The target was an endonuclease/exonuclease/phosphatase family protein from Actinomycetes.

Target sequence: RIWSRAFRKQQATAITAAIRSNNPQNLPVIAVGDFNSHKWTNPSNAPYDVMVGAGLIDPLGNTYKADLPSGQATVEKRIRTNFDSYNGFLSKANARNDFGNGTYIDYIFTSKMRVSEWETVANVDSNRNFIGVIPSDHNMIRATVGLP

Starting antibody Fv, with heavy (HC) and light (LC) chains each numbered sequentially: VH: EVQLQESGPSLVKPSQTLSLTCSVTGDSVSRDDWSWIRKFPGNKLEYMGYIDYSGKSDYHPSLKSRISITRDTSKNQHYLQLSSVTTEDTATYYCANGDLHYWGEGTLVTVSA VL: DIVLTQSPATLSVTPGDSVSLSCRASQSVEVHFHWYQQKSHESPRLLIKYIRIRFSGIPSRFSGSGSGTDFTLSINSVETEDFGMYFCQQDLTTHYTFGGGTKLEIK

Predicted starting complex, target first:
């Protein structure tokens, strides 16, 4: 937990700068990673804001204001998105009991493109207990995209 | 909800040191960076500098020789000191958090003989 | 320092008009560009962060656009509470700077 707000902002700034310098022809972009910052990060989710300000899209629609169901999402189908992306190696998965998106510190940003599925991958029983070995302290996230 | 409130004298004589306090509620001073901004007559805003989460400060070059921004985490306050003031330092002084999302109400400081 | 130049200095409009405010940076600030409103006797209020992201509680009639060095704040159908000063601000470097402001006033 040594990541300051300034450091996380600088990481996102470096990513957007690298995209700009390496993609002068504006080809489709997919940027994925652990930003260690979420919609409830105090005082703000600056890394997310930098990515969106640069024109990238979060197909999940997990904006700073998005506590509600994913009406702002551009993805066609959401799978287990009420789960958090961080699991901490805990045996019980943390997830919302409603239709809202969970807490995400891991993101899939895209340029404009069709996204058919977005999934938080978790192998759990009906009580949200993980089945088998937990391979990482982050749940895998995936998206299915249609390249433009 | 983060709230900030400036306090200090409203009148300071030339050559003296201007000292202001920013009291923070709703968050810990150690969890953010904290900024000072001033607004001159005529609506010109100047960013003065900040103190970061670790206690390290950085300042606008034009003020660097006479400004100090410090904090006291036990009182949940941060402070501005501006030495050797002149009438050109007359302004409304604001404290804010580091990304300037939350601002204090501002305090007018007049530098006058 | 990065200089932000706002134009026009003053806009006189009737409620219901749509307006655009301009800010130009002396060098690219990438996405590190923000808009603030300051009404008489109030503190500055963040409107738009990172070029185009509306801050919490900001009405949808406010929008931001632009890139690099040229930025625009648009107000669609000005309301009476919108009159006041508007400032642009950059935080690409730790030496943050503000524009000189645009006054939006009733015609």
């Amino acid at each position: 937990r040594i990541w300051s707000r300034a450091f996380r902002k600088q990481q996102a700034t470096a990513i957007t700068a690298a995209i700009r310098s390496n993609n002068p022809q504006n080809l489709p972009v997919i940027a994925v990673g652990d930003f260690n910052s979420h919609k409830w990060t105090n005082p703000s989710n600056a890394p997310y804001d930098v990515m969106v300000g640069a024109g990238l899209i979060d197909p999940l629609g997990n904006t700073y204001k998005a506590d509600l169901p994913s009406g702002q999402a551009t993805v066609e189908k959401r799978i287990r998105t009420n789960f958090d992306s961080y699991n901490g190696f805990l045996s019980k998965a943390n997830a919302r009991n409603d239709f809202g998106n969970g807490t995400y510190i891991d993101y899939i940003f895209t340029s404009k493109m069709r996204v058919s599925e977005w999934e938080t991958v978790a192998n759990v029983d009906s009580n949200r207990n993980f089945i088998g070995v937990i391979p990482s302290d982050h749940n895998m996230i995936r998206a299915t995209v249609g390249l433009p | 909800e983060v709230q900030l409130q400036e306090s200090g004298p409203s009148l300071v004589k030339p050559s003296q040191t201007l000292s202001l306090t920013c009291s923070v509620t709703g968050d810990s001073v150690s969890r953010d960076d904290w900024s000072w901004i001033r607004k001159f007559p005529g609506n010109k805003l100047e960013y003065m500098g900040y103190i970061d989460y670790s206690g390290k400060s950085d300042y606008h070059p034009s003020l660097k020789s006479r400004i100090s921004i410090t904090r006291d985490t036990s009182k949940n306050q941060h402070y501005l000191q501006l030495s050797s003031v002149t009438t050109e330092d007359t302004a409304t002084y604001y404290c804010a958090n580091g990304d300037l999302h939350y601002w204090g109400e501002g305090t007018l400081v007049t530098v006058s003989a | 320092d990065i200089v932000l130049t706002q134009s026009p200095a003053t806009l006189s409009v009737t409620p219901g008009d749509s307006v655009s405010l301009s800010c130009r940076a002396s060098q690219s600030v990438e996405v590190h560009f923000h808009w603030y409103q300051q009404k008489s006797h109030e503190s500055p209020r963040l409107l738009i962060k990172y070029i185009r992201i509306r801050f919490s509680g900001i009405p949808s009639r406010f929008s931001g656009s632009g890139s690099g060095t040229d930025f625009t704040l648009s107000i669609n159908s000005v309301e009476t509470e919108d009159f006041g000063m508007y400032f642009c601000q950059q935080d690409l470097t730790t030496h943050y700077t503000f524009g000189g402001g645009t006054k939006l006033e009733i015609k």

Nothing was measured experimentally; all structures and effects on binding were computed predictions.

The first round combined HC Y102H + LC Y50I. HC Y102 had only grazed target P43 and Y64, whereas LC Y50, in CDR-L2, had rested against target D49 and V50. The variant's predicted binding was far weaker than that of the starting design, which remained the incumbent. No reliable pose emerged, so the loss of the broad LC tyrosine ring was only one possible cause.

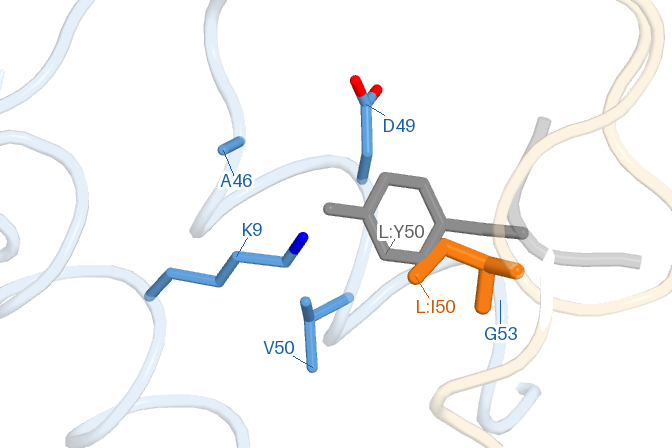
LC Y50I near target D49 and V50, with the old side chain in gray, the new one in orange and target residues in blue. Only one of the repeated predictions is pictured each time, with dashes for its possible hydrogen bonds; the text counts only contacts that most of the models share.

Round two paired HC Y53W + HC D99Y. The CDR-H2 tyrosine had lain against target S4, and the CDR-H3 aspartate had hydrogen-bonded to target S44. Had these replacements gone ahead, the incumbent would have been much the better predicted binder, so it was kept. The variant could not be placed with confidence; either enlarged side chain may have crowded the site.

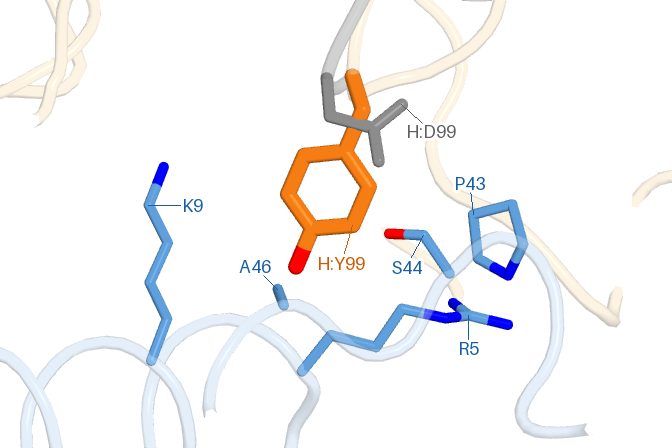
HC D99Y beside target R5, P43 and S44.

In round three, HC Y53I + LC D91S replaced the tyrosine on target S4 and a CDR-L3 aspartate salt-bridged to target K9. The modelled effect was to improve binding, and the variant became the incumbent. HC I53 only brushed S4, while LC S91 hydrogen-bonded to K9 through its backbone. A neutral partner apparently sufficed for this lysine, perhaps because serine is less costly to strip of water, although neither replacement was tested alone.

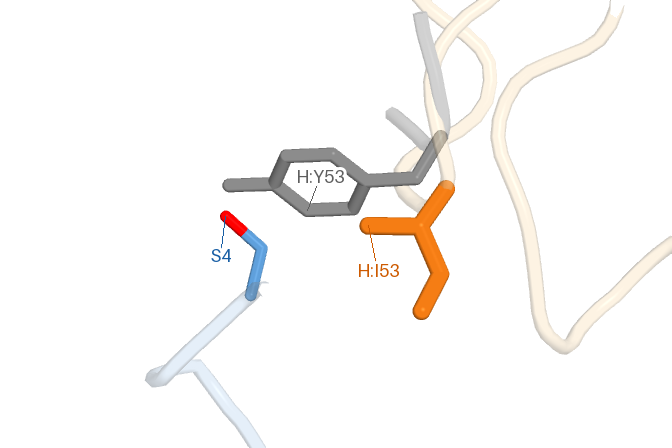
HC Y53I beside target S4.

Round four introduced HC I53A + HC D99E, where the isoleucine had skimmed target S4 and the aspartate had hydrogen-bonded to target S44. The variant was expected to bind more avidly than the incumbent and succeeded it. HC A53 made no steady contact, HC E99 kept the S44 bond, and HC R31 gained a backbone hydrogen bond to target N42. Glutamate's extra methylene may have let the HC settle more comfortably against this target loop, but its share of the gain was not isolated.

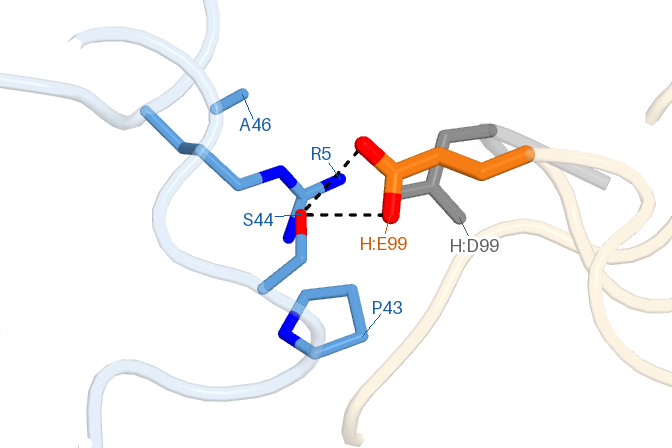
HC D99E among target R5, P43, S44 and A46.

Round five tested HC R31Y + LC R52Q. The CDR-H1 arginine had lain against target N42 and bonded to it through its own backbone; the CDR-L2 arginine had covered target G53 and hydrogen-bonded to that residue's backbone. Computed binding was weaker than that of the incumbent, which stood. HC Y31 scarcely reached target N42 and P43, and LC Q52 bonded to the backbone of target V52 instead. Looser packing at either site could have accounted for the decline.

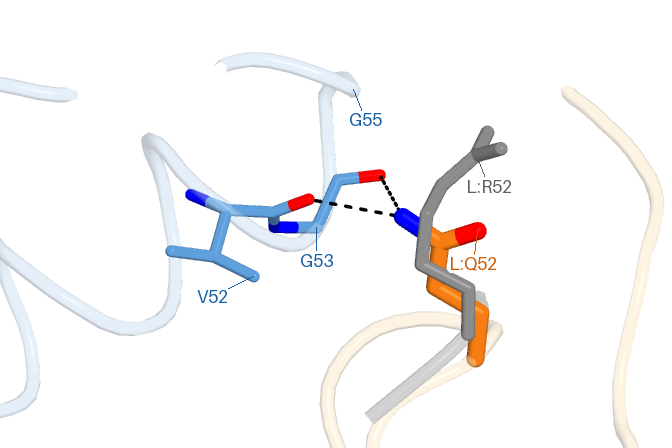
LC R52Q near target V52, G53 and G55.

Round six brought HC A53I + LC H32N. The alanine had lacked a steady partner, while the CDR-L1 histidine had touched target K9 and T13, hydrogen-bonding to the latter. With these replacements, the incumbent was predicted to be outperformed, and both were carried forward. LC N32 preserved the T13 bond, and HC I53 now met target N42, to which HC R31 lost its hydrogen bond. New packing joined HC E99 to target R5, LC E30 to target T13 and LC I53 to target G53. The compact amide and the restored isoleucine may together have allowed a closer fit.

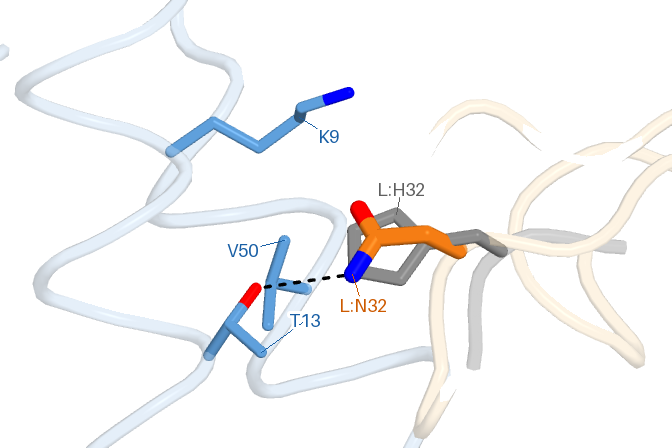
LC H32N among target K9, T13 and V50.

In round seven, HC D33Q + LC Y50R replaced a CDR-H1 aspartate salt-bridged to target R5 and the tyrosine lying across target K9, D49 and V50. The computed effect was to reduce binding sharply, and the incumbent was retained. No dependable pose was obtained. Removing a charge pair and bringing arginine near target K9 were both plausible liabilities.

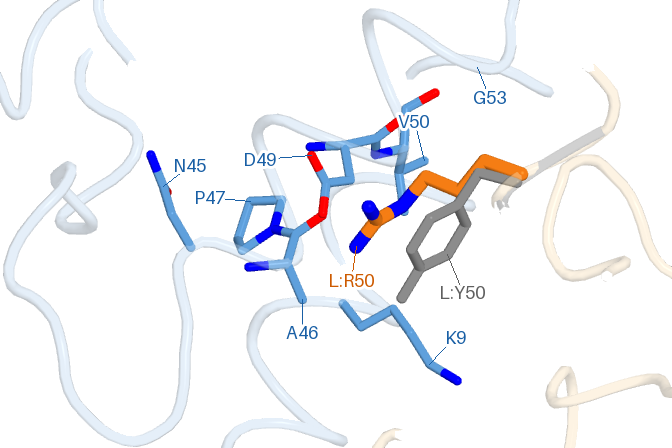
LC Y50R, laid onto the earlier design's pose, near target K9, D49 and V50.

Round eight examined HC R31K + LC Y96Q. The arginine had rested on target N42, and the CDR-L3 tyrosine had lightly touched target R5 and K9. The variant was expected to bind about as well as the incumbent and was not adopted. HC K31 still met N42, LC Q96 had no stable contact, and LC E30 gained packing against target A17. Lysine seemed an adequate substitute, and this LC ring appeared dispensable.

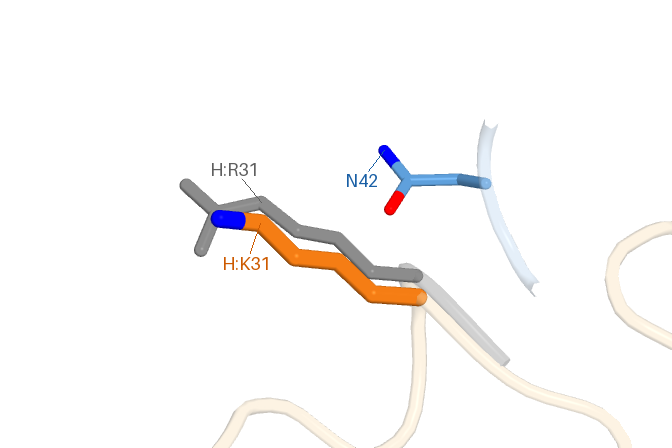
HC R31K beside target N42.

Round nine applied HC R31K + HC D32Q to CDR-H1 neighbours that had contacted target N42 and P43, respectively. Predicted binding was on par with that of the incumbent, which stayed. HC Q32 maintained the P43 contact, suggesting that a charge was unnecessary there. Target N42 gained hydrogen bonds with the HC K31 backbone and HC D27 but lost its contact with HC I53, changes that may have offset one another.

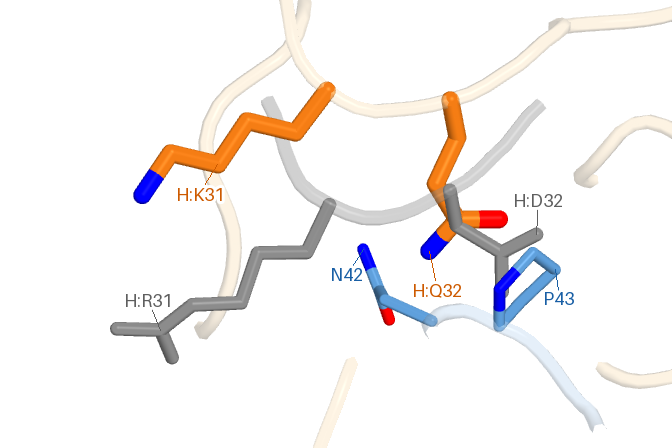
HC R31K + HC D32Q beside target N42 and P43.

Round ten combined LC Y50T + LC R52K, replacing the ring across target K9, D49 and V50 and the arginine bonded to the target G53 backbone. Against this variant, the incumbent was by far the better modelled binder and was kept. LC T50 touched D49 and G53 but no longer K9 or V50, and LC K52 met G53 without a hydrogen bond. HC E99 traded its bond to target S44 for a salt bridge to K9, while HC I53 left target N42 and LC I53 left G53. Retaining a hydroxyl and a positive charge apparently could not make up for the shapes of the ring and the guanidinium group.

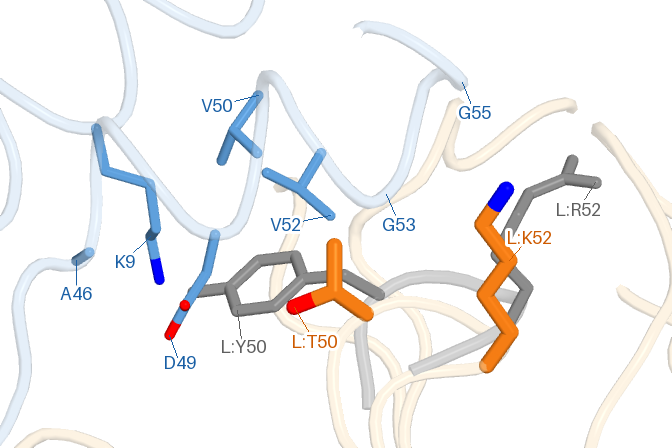
LC Y50T + LC R52K near target K9, D49, V50 and G53.

In round eleven, LC I51V + LC L92Y altered CDR-L2 and CDR-L3 residues that had only skirted target G53 and T13, respectively. The pair did essentially nothing to predicted binding and was set aside. LC V51 remained marginal, LC Y92 settled against T13, and LC E30 reached target A17. The added packing, perhaps too peripheral, brought no evident benefit.

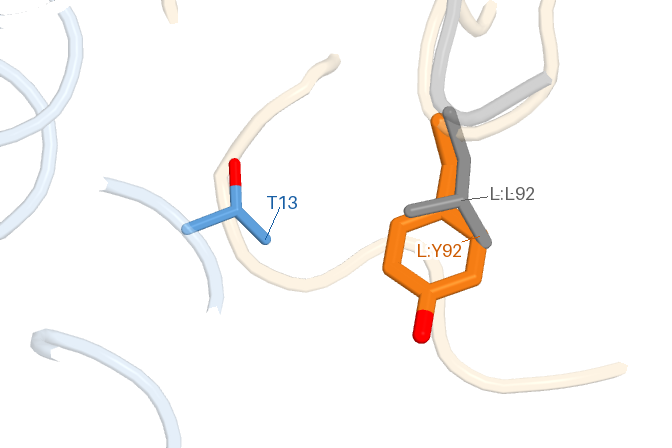
LC L92Y beside target T13.

Round twelve tested LC R52L + LC I53K. The arginine had bonded to the target G53 backbone, and the isoleucine had nestled against target D49, V52 and G53. The variant was expected to bind far less avidly than the incumbent, which was retained. LC L52 hardly touched G53, and LC K53 formed a salt bridge to D49 in place of the former packing. LC E30 gained target A17, and HC I53 lost target N42. The new charge pair probably could not repay the loss of close fit along the helix.

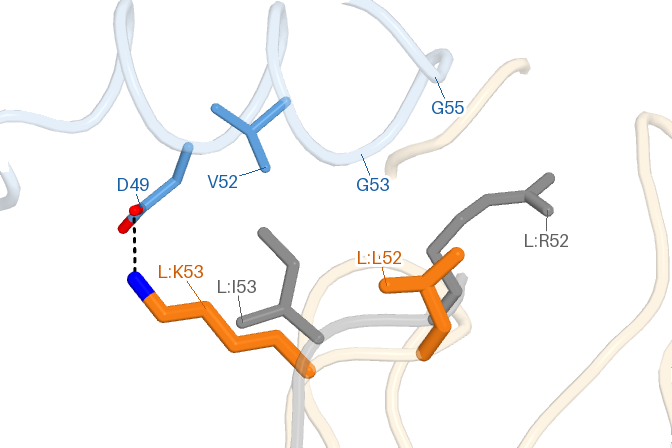
LC R52L + LC I53K near target D49, V52 and G53.

Round thirteen introduced LC N32L + LC Y50W, where asparagine had hydrogen-bonded to target T13 and tyrosine had spanned target K9, D49 and V50. Modelled binding was much weaker than that of the incumbent, and neither replacement was kept. The pose was too uncertain to show why, although leucine's side chain cannot hydrogen-bond and tryptophan may have been too large.

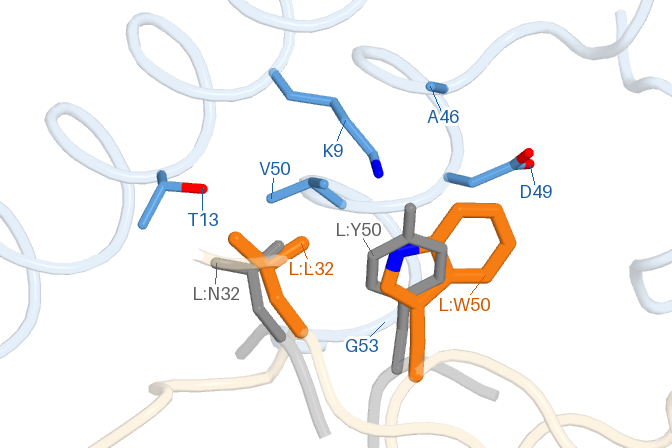
LC N32L + LC Y50W among target K9, T13, D49 and V50.

Round fourteen paired LC I53G + LC S91Y. The isoleucine had contacted target D49, V52 and G53, and the serine had held target K9 through backbone and side-chain hydrogen bonds. Had the pair gone ahead, predicted binding would have fallen far short of the incumbent's, so it was dropped. No credible pose resulted; glycine presumably removed useful packing, and tyrosine may have crowded K9.

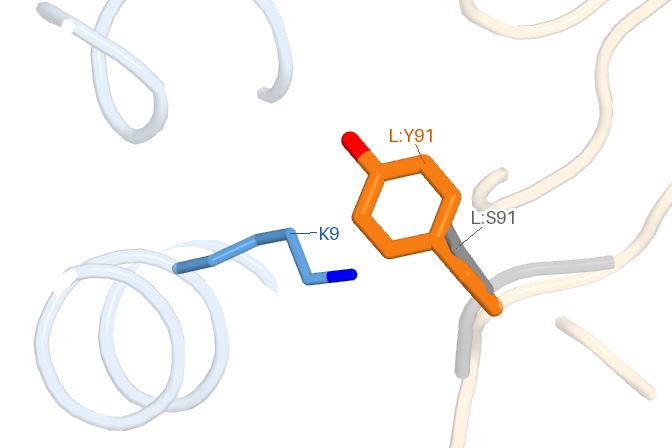
LC S91Y, laid onto the earlier design's pose, beside target K9.

In round fifteen, HC G98E + LC K49H replaced a CDR-H3 glycine in glancing contact with target R5 and a framework lysine salt-bridged to target D49. The predicted effect was to reduce binding greatly, and the incumbent stood. The pose shifted, with HC E98 salt-bridged to target K9, HC D32 to R5, and HC I53 parted from target N42. LC H49 only grazed target S44 and D49. The new charge pairs may have drawn the Fv out of position, while the shorter, mostly neutral histidine probably failed to anchor D49.

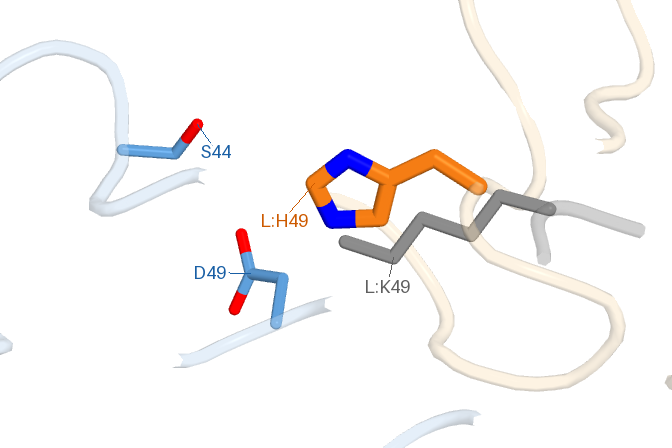
LC K49H near target S44 and D49.

The best design overall was that of round six, carrying HC Y53I + HC D99E + LC H32N + LC D91S. It was predicted to bind far better than the starting design, and its interface was modelled with moderate confidence.

Final sequence: VH: EVQLQESGPSLVKPSQTLSLTCSVTGDSVSRDDWSWIRKFPGNKLEYMGYIDISGKSDYHPSLKSRISITRDTSKNQHYLQLSSVTTEDTATYYCANGELHYWGEGTLVTVSA VL: DIVLTQSPATLSVTPGDSVSLSCRASQSVEVNFHWYQQKSHESPRLLIKYIRIRFSGIPSRFSGSGSGTDFTLSINSVETEDFGMYFCQQSLTTHYTFGGGTKLEIK

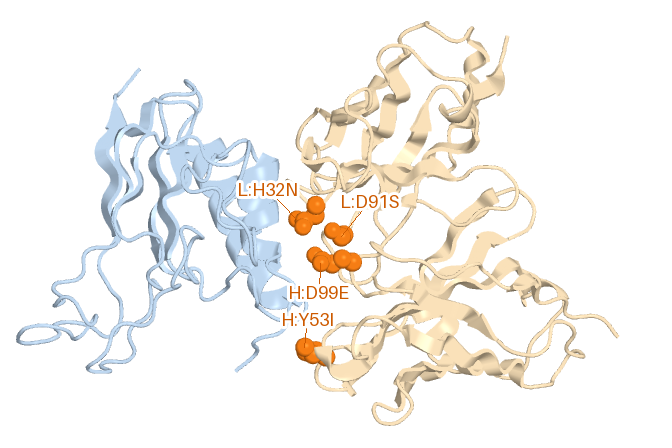
The final complex, with the target in pale blue, the binder in pale orange and side chains differing from the start as orange spheres.

The predictions favored a binder that covered the target helix from D49 to G53 with a lysine at LC 49, a tyrosine at LC 50, a backbone-bonding arginine at LC 52 and a branched hydrophobic residue at LC 53. Every variant that altered one of these fared worse, although each carried a second replacement. Compact polar residues at LC 32 and LC 91 suited target T13 and K9. Acidic residues at HC 33, HC 99 and LC 30 engaged target R5, S44 and R20, respectively, and isoleucine at HC 53 rested on target N42. HC 31, HC 32, LC 51, LC 92 and LC 96 tolerated the replacements tried in the best design. The predictions argued against putting bulky or nonpolar side chains at the hydrogen-bonding positions, and against exchanging close packing for new salt bridges.